# Substitutions in a nanobody directed against a winged helix-turn-helix protein

The target was a winged helix-turn-helix domain-containing protein from Comamonadaceae, possibly represented here by a single domain.

Target sequence: MIAPMQHSVSFLDALGHGMADKRIDILRQIGQGGSISQAARAVGVSYKAAWQALDTLTNLAGAPLVERVVGGVGGGGARLTPAGRQLLEAADAMRQM

Starting nanobody (VHH), numbered sequentially along the chain: EVQLVESGGGLVQPGGSLRLSCTTSTSLSSLIEVGWYRQAPGKQRELVASIEDDGRTDYADSMKGRFTISRDNARNTVFLEMNNLTTEDTAVYYCNALRPGRGFSSRDYWGQGTQVTVSS

The predicted pose of the binder on its target:
């Protein structure tokens, strides 16, 4: 796992302005609600786009950011990994700068 | 590999109805999402409706409640019921399935399409 605060800030800079905001918003919504489907609706993107955003973020981070949790009638849940939480903390810090 | 076979297209008069079917070669529960897209001549492919593995549905705004997507897990089939059709609905309709890979990687699979023609 290589998600220290400094790497997270550099990673966020590489994402750019507009699309990075939506991808980070998806991650934030998953942390709050535990559902990729609900996160997609909250951000206003398709479910497919949310999956693609998570794939992009994971590839850029080099570590898993979200874990899928088995089960549930509604298609299973999700939660943030420690790396995912650290990325959100870094993103919130950058917004204050 | 996932194979998708569409059926149910054809010629229909304005105001008419059609039901499209998409049969998948694998269990629907192994797919993240199955959706219907359409492409009219000279236009970009657009989402019509999709249904997620958790049963949630999404519809393009332009469908205005005329279309209903549903699934039958026992038959590995997703349906699109289309009502109050107009000539603007004329297009090739494609089934799409999104299969999960490692992590959050995913792969799209597409059917060959079925023609829907709305004409007097």

All structures and binding changes described here were predicted by a computational model, and none was observed experimentally.

## CDR1 and CDR3 at the target's Tyr47, Lys48 and Trp51

Variant I32T + L98G, assessed against the target, showed a large predicted loss in affinity relative to the starting design. In the binder, Ile32 of CDR1 had rested against the target's Tyr47 and Trp51, and Leu98 of CDR3 against its Lys48, all helical residues. The variant could not be placed reliably on the target. Threonine is smaller and more polar than isoleucine, and glycine has no side chain, so lost nonpolar surface was a plausible cause, although the two effects could not be separated.

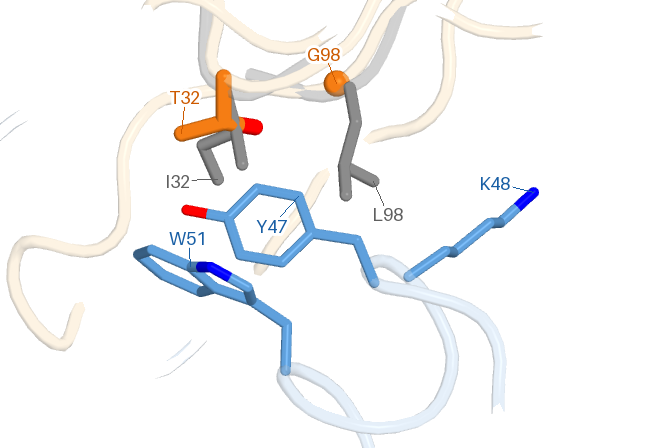
I32T + L98G laid onto the earlier design's pose, with old side chains in gray, new ones in orange and the target's Tyr47, Lys48 and Trp51 in blue. Throughout, dashed lines are the polar contacts of just the one model drawn; the text counts only contacts that most of the models share.

When S105T was introduced into the running best, still the starting design, predicted binding declined. The binder's Ser105, in CDR3, had only grazed the target's Trp51 and Asp55, yet with threonine the model found no dependable binding mode. Such marginal contacts did not explain the decline, though a branched side chain may have altered the shape of the loop.

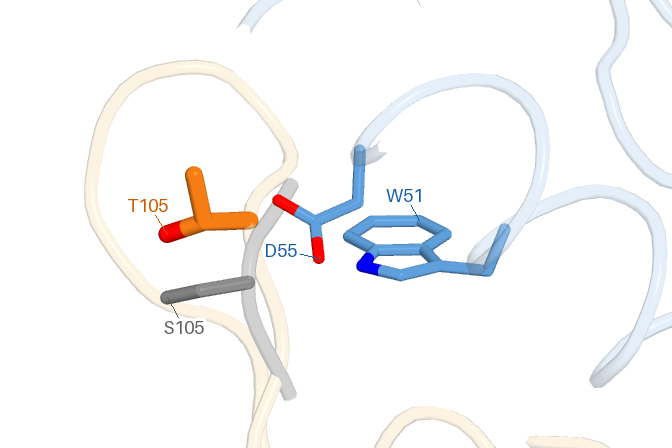
S105T near the target's Trp51 and Asp55.

L98T was predicted to come out level with the running best. Threonine kept the leucine's contact with the target's Lys48 and added a hydrogen bond to it. The backbone at binder positions 104 and 105 also formed hydrogen bonds to the target's Trp51, while the binder's Glu52 lost its bond to the target's Ser37. These changes apparently offset one another, and Leu98 was retained.

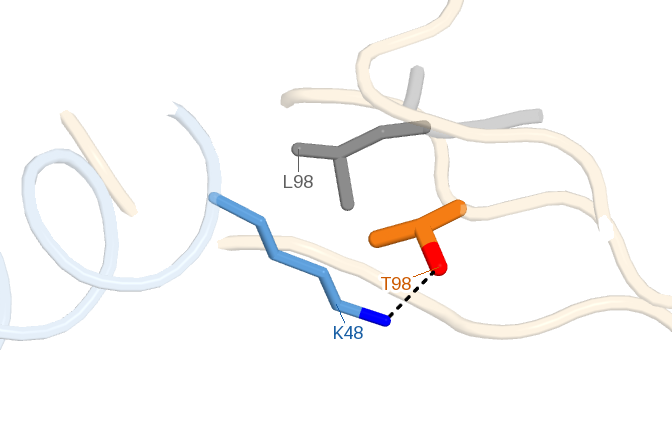
L98T beside the target's Lys48.

For predicted binding to the target, E33I was neutral. Isoleucine lay against the target's Tyr47 as the CDR1 glutamate had, suggesting that this contact did not require a charge. The binder's Leu98 and the backbone of its Phe104 gained contacts with the target's Trp51, but its Arg56 drew away from the target's Arg41. The substitution was not carried forward.

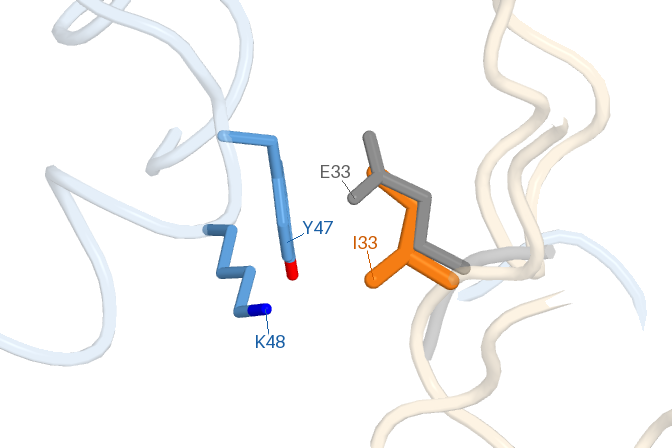
E33I with the target's Tyr47 and Lys48.

## CDR2 near the target's Ser37 and Arg41, and the middle of CDR3

R56Y was evaluated for its effect on binding, and the prediction was favorable. The binder's Arg56, in CDR2, had lain against the target's helical Arg41, bringing two positive charges together. Tyrosine kept the contact without the charge, and an aromatic ring is generally a good partner for an arginine side chain, so relief of repulsion probably contributed. The binder's Asp53 also gained a hydrogen bond to the target's Tyr47, while Ile32 lost contact with that ring. This design became the running best.

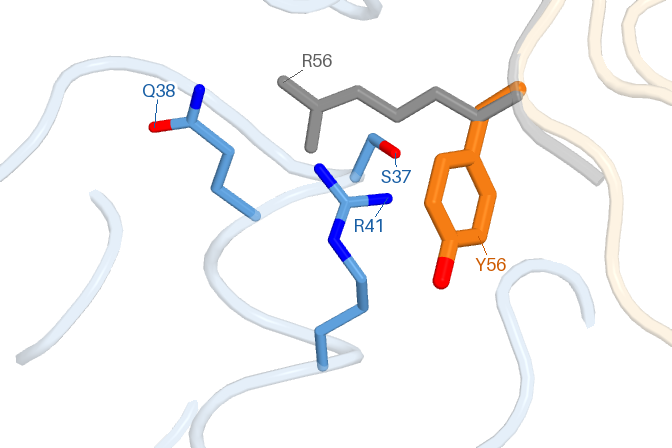
R56Y with the target's Ser37, Gln38 and Arg41.

Predicted binding under D54E was preserved. The CDR2 aspartate had only brushed the target's Ser37 and Gly74, whereas the longer glutamate formed a hydrogen bond to its Ser35 and reached its Gly76. The binder's Tyr56 also came against the target's Ser37. These added contacts brought no evident benefit, perhaps because exposed polar groups are already well served by water, and the substitution was set aside.

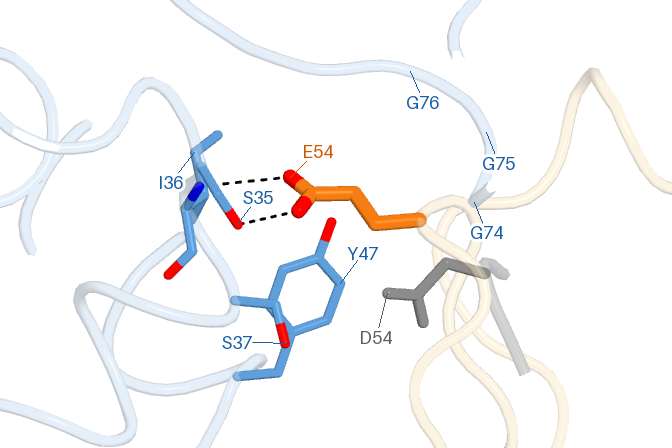
D54E among the target's Ser35, Ile36, Ser37, Tyr47 and Gly74 to Gly76.

Variant Y56S + F104L showed a large loss in computed affinity. The binder's Tyr56 had covered the target's Arg41. Its Phe104, in CDR3, had occupied a largely nonpolar site formed by the target's helical Ile36, Trp51, Leu54 and Asp55 and the strand residues Val66 and Arg68. With both rings replaced by smaller side chains, no reliable complex was obtained, and this design alone could not show which replacement mattered more.

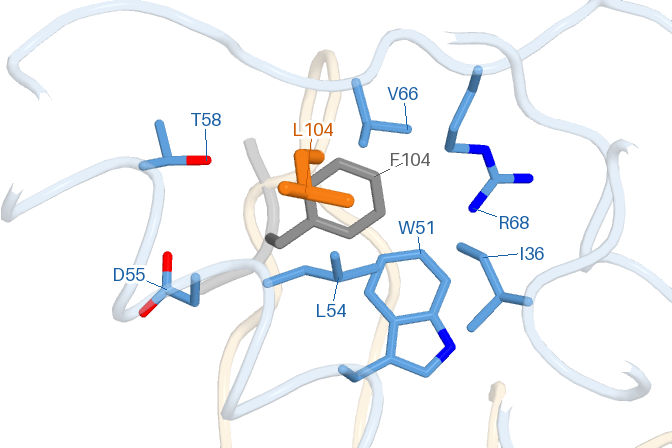
F104L with the target's Ile36, Trp51, Leu54, Asp55, Thr58, Val66 and Arg68.

When D54G + S105E was introduced into the running best, predicted binding improved. Glycine at binder position 54 kept only a faint contact with the target's Gly74. Ser105, which in the running best had made a backbone hydrogen bond to the target's Asp55, gave way to a glutamate that merely skirted Trp51 and Asp55. Elsewhere, the binder's Ile32 regained its contact with the target's Tyr47.

The contacts at the substituted positions did not account for the gain. Glycine may have let CDR2 settle more comfortably, but neither substitution was tested alone. Both were carried forward in the new running best.

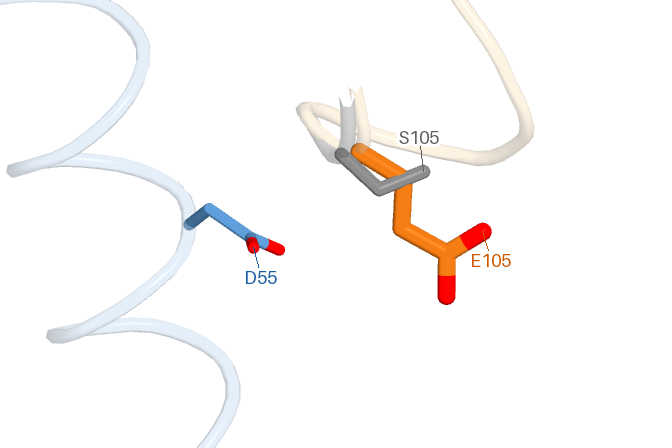
S105E near the target's Asp55.

## The binder's nonpolar residues around the target's Trp51

S106L was predicted to come out ahead of the running best. The CDR3 serine had made no persistent contact with the target, whereas leucine lay against its Lys48 and Trp51. An indole ring and the hydrocarbon stem of a lysine both suit a nonpolar partner, so the gain probably came from burying surface that serine had left uncovered. Leu106 was kept, and this design became the running best.

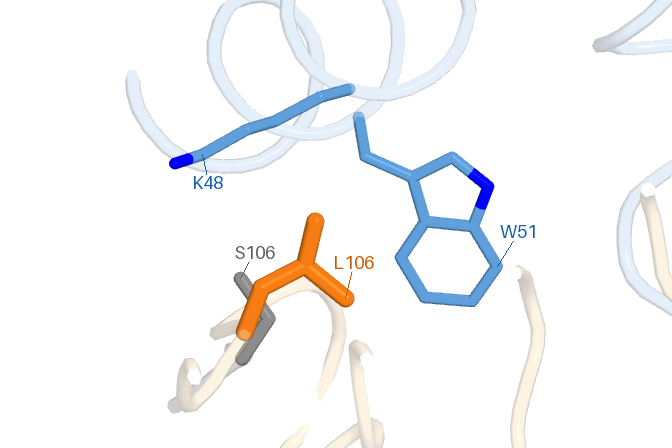
S106L beside the target's Lys48 and Trp51.

For predicted binding, I32L + L106P was strongly detrimental. Leucine at binder position 32 still touched the target's Trp51 but, unlike isoleucine, no longer reached Tyr47. Proline at position 106 kept the contacts with the target's Lys48 and Trp51 and added one with Gln52. The lost Tyr47 contact, the constraint that proline places on a backbone, or both could have been responsible.

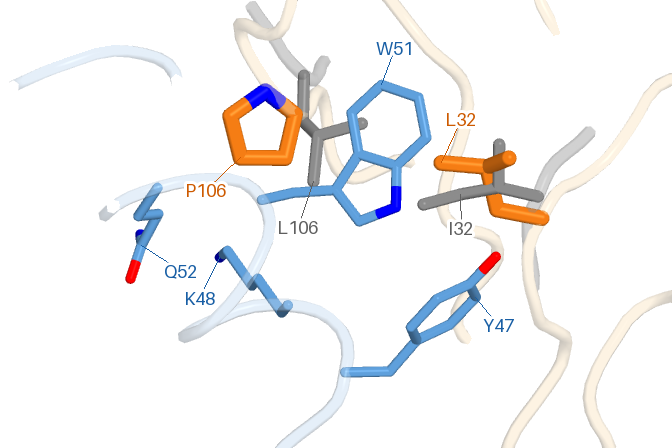
I32L + L106P with the target's Tyr47, Lys48, Trp51 and Gln52.

I32Y was evaluated next, and the prediction was strongly unfavorable. The binder's isoleucine had bridged the target's Tyr47 and Trp51, but with tyrosine the model could not settle on a binding mode. The larger, rigid ring may not have fitted against those aromatic side chains. Together with the designs containing threonine or leucine here, this suggested a preference for the shape of isoleucine, although only tyrosine was tested in isolation.

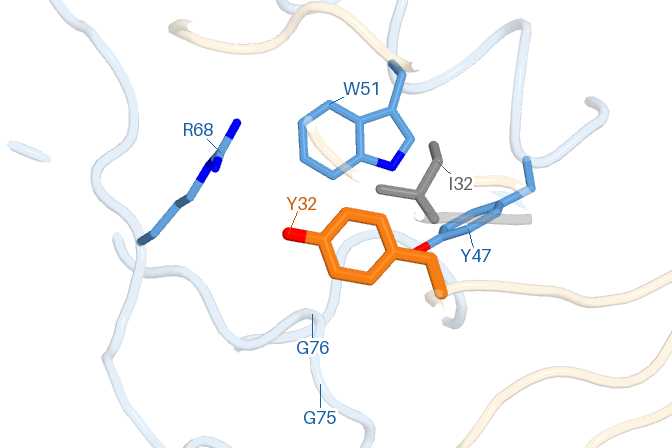
I32Y with the target's Tyr47, Trp51, Arg68, Gly75 and Gly76.

Predicted binding under F104L, now made alone, was severely impaired. The binder's phenylalanine had reached from the target's Trp51 and Leu54 across to Val66 and Arg68, and its replacement left no trustworthy model of the complex. Since leucine is also hydrophobic, the site appeared to need the size or flatness of the ring as well. This substitution could have been sufficient to explain the earlier loss with Y56S + F104L.

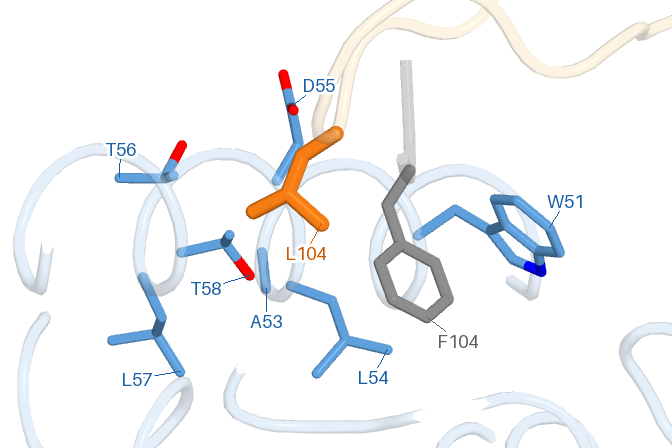
F104L laid onto the earlier design's pose, with the target's Trp51 and Ala53 to Thr58.

## Polarity and charge at the CDR2 and CDR3 contacts

Variant Y56R showed a large predicted loss in affinity. Whereas the binder's tyrosine had rested on the target's Arg41, the restored arginine only skimmed Val45 and Ser46 in a shifted pose. The binder's Glu33 and Asp53 lost their contacts with the target's Tyr47, and its Glu52 lost the hydrogen bond to Ser37. Arginine had sat beside Arg41 in the starting design, so it was not excluded outright, but both comparisons were consistent with a penalty for like charges.

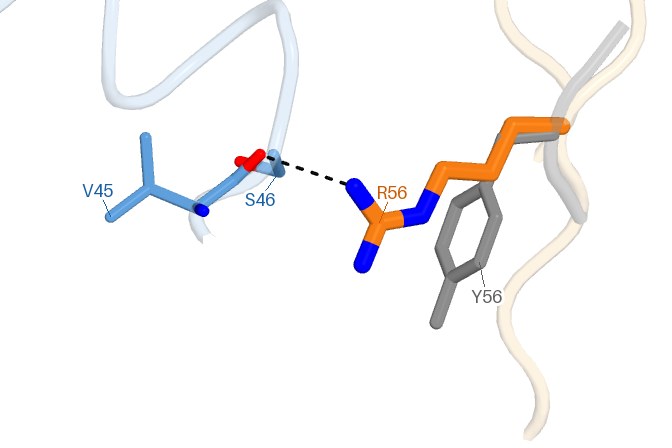
Y56R near the target's Val45 and Ser46, with the old binder laid onto the new pose.

When F104H was introduced into the running best, predicted binding declined sharply. None of the phenylalanine's contacts could be confirmed for histidine, because the binder's placement became uncertain. Histidine is flat and aromatic but smaller and more polar, and it probably suited the target's Ile36, Leu54 and Val66 poorly. Taken with the leucine result, this implied that the site favored a ring that was both large and nonpolar.

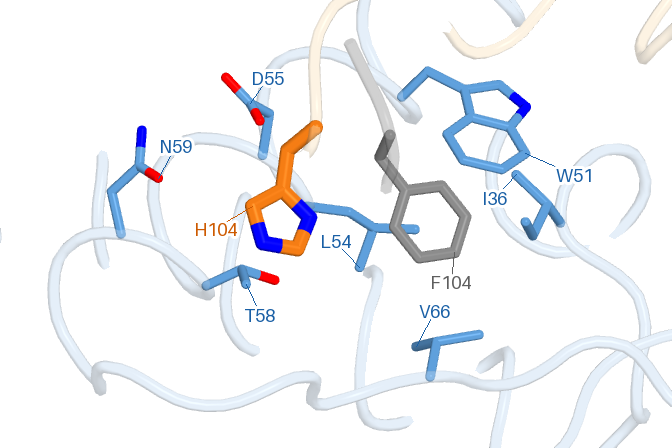
F104H with the target's Ile36, Trp51, Leu54, Asp55, Thr58, Asn59 and Val66.

Y56P + P100D was predicted to come out far behind the running best. The binder's Tyr56 had contacted the target's Arg41, and its CDR3 Pro100 had lain against Trp51. No credible pose emerged for the variant. Proline at 56 removed the aromatic ring and may have distorted CDR2, while aspartate at 100 put a charge in place of a rigid, nonpolar residue. Either could have caused the loss.

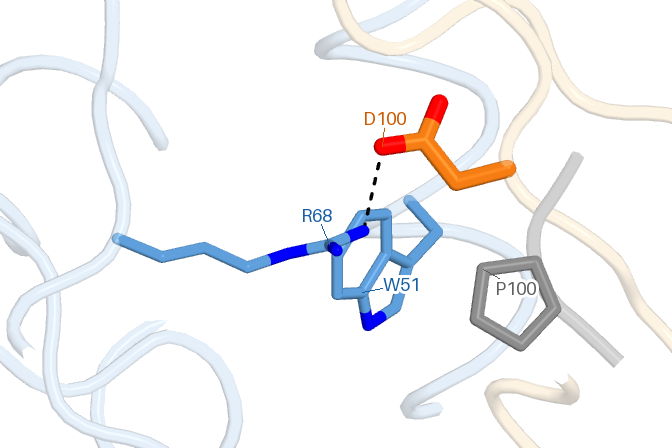
P100D with the target's Trp51 and Arg68.

For predicted binding, E52K + Y56R was strongly detrimental. Lysine at CDR2 position 52 remained against the target's Tyr47 but lacked the glutamate's hydrogen bond to Ser37. Arg56 lay against the target's Arg41, pairing like charges again, and the binder's Glu33 lost contact with Tyr47. Added positive charge near Arg41 was a likely cause, but Y56R alone had already produced a large predicted loss, so the share due to E52K was unknown.

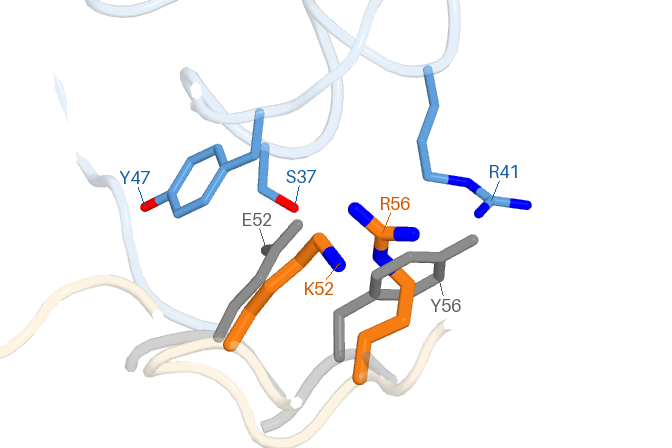
E52K + Y56R with the target's Ser37, Arg41 and Tyr47.

## The interface as a whole

The best design overall carried D54G + R56Y + S105E + S106L. It was predicted to bind far better than the starting nanobody, and its interface was modelled with confidence.

Final sequence: EVQLVESGGGLVQPGGSLRLSCTTSTSLSSLIEVGWYRQAPGKQRELVASIEDGGYTDYADSMKGRFTISRDNARNTVFLEMNNLTTEDTAVYYCNALRPGRGFELRDYWGQGTQVTVSS

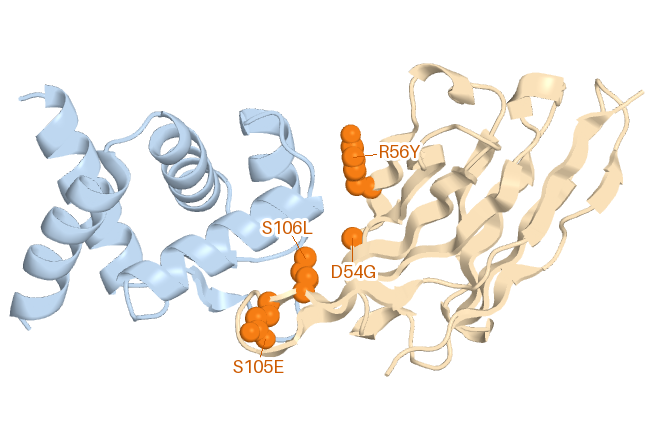
The final complex, with the target in pale blue, the binder in pale orange and side chains that differ from the start as orange spheres.

The predictions favored a binder that covered the target's Tyr47, Lys48 and Trp51 with well-fitted nonpolar side chains. Phenylalanine at binder position 104 filled the site between Trp51, Ile36, Leu54 and Val66, and isoleucine at 32 bridged Tyr47 and Trp51. Pro100 lay against Trp51, and leucine at 106 extended the coverage across Lys48 and Trp51. Opposite the target's Arg41, the preferred residue was an uncharged aromatic, tyrosine, at position 56.

Polar contacts accompanied this core: the binder's Glu52 formed a hydrogen bond to the target's Ser37, Asp53 one to Tyr47, and Asp108 a salt bridge with Lys48, although their individual value was not established. Position 33 accepted glutamate or isoleucine, position 98 accepted leucine or threonine, and Gly54 and Glu105 were favored as a pair. The predictions argued against positive charge facing Arg41, a smaller or more polar residue at 104, a bulky ring at 32 and threonine at 105. They also gave little reason to add peripheral hydrogen bonds for their own sake.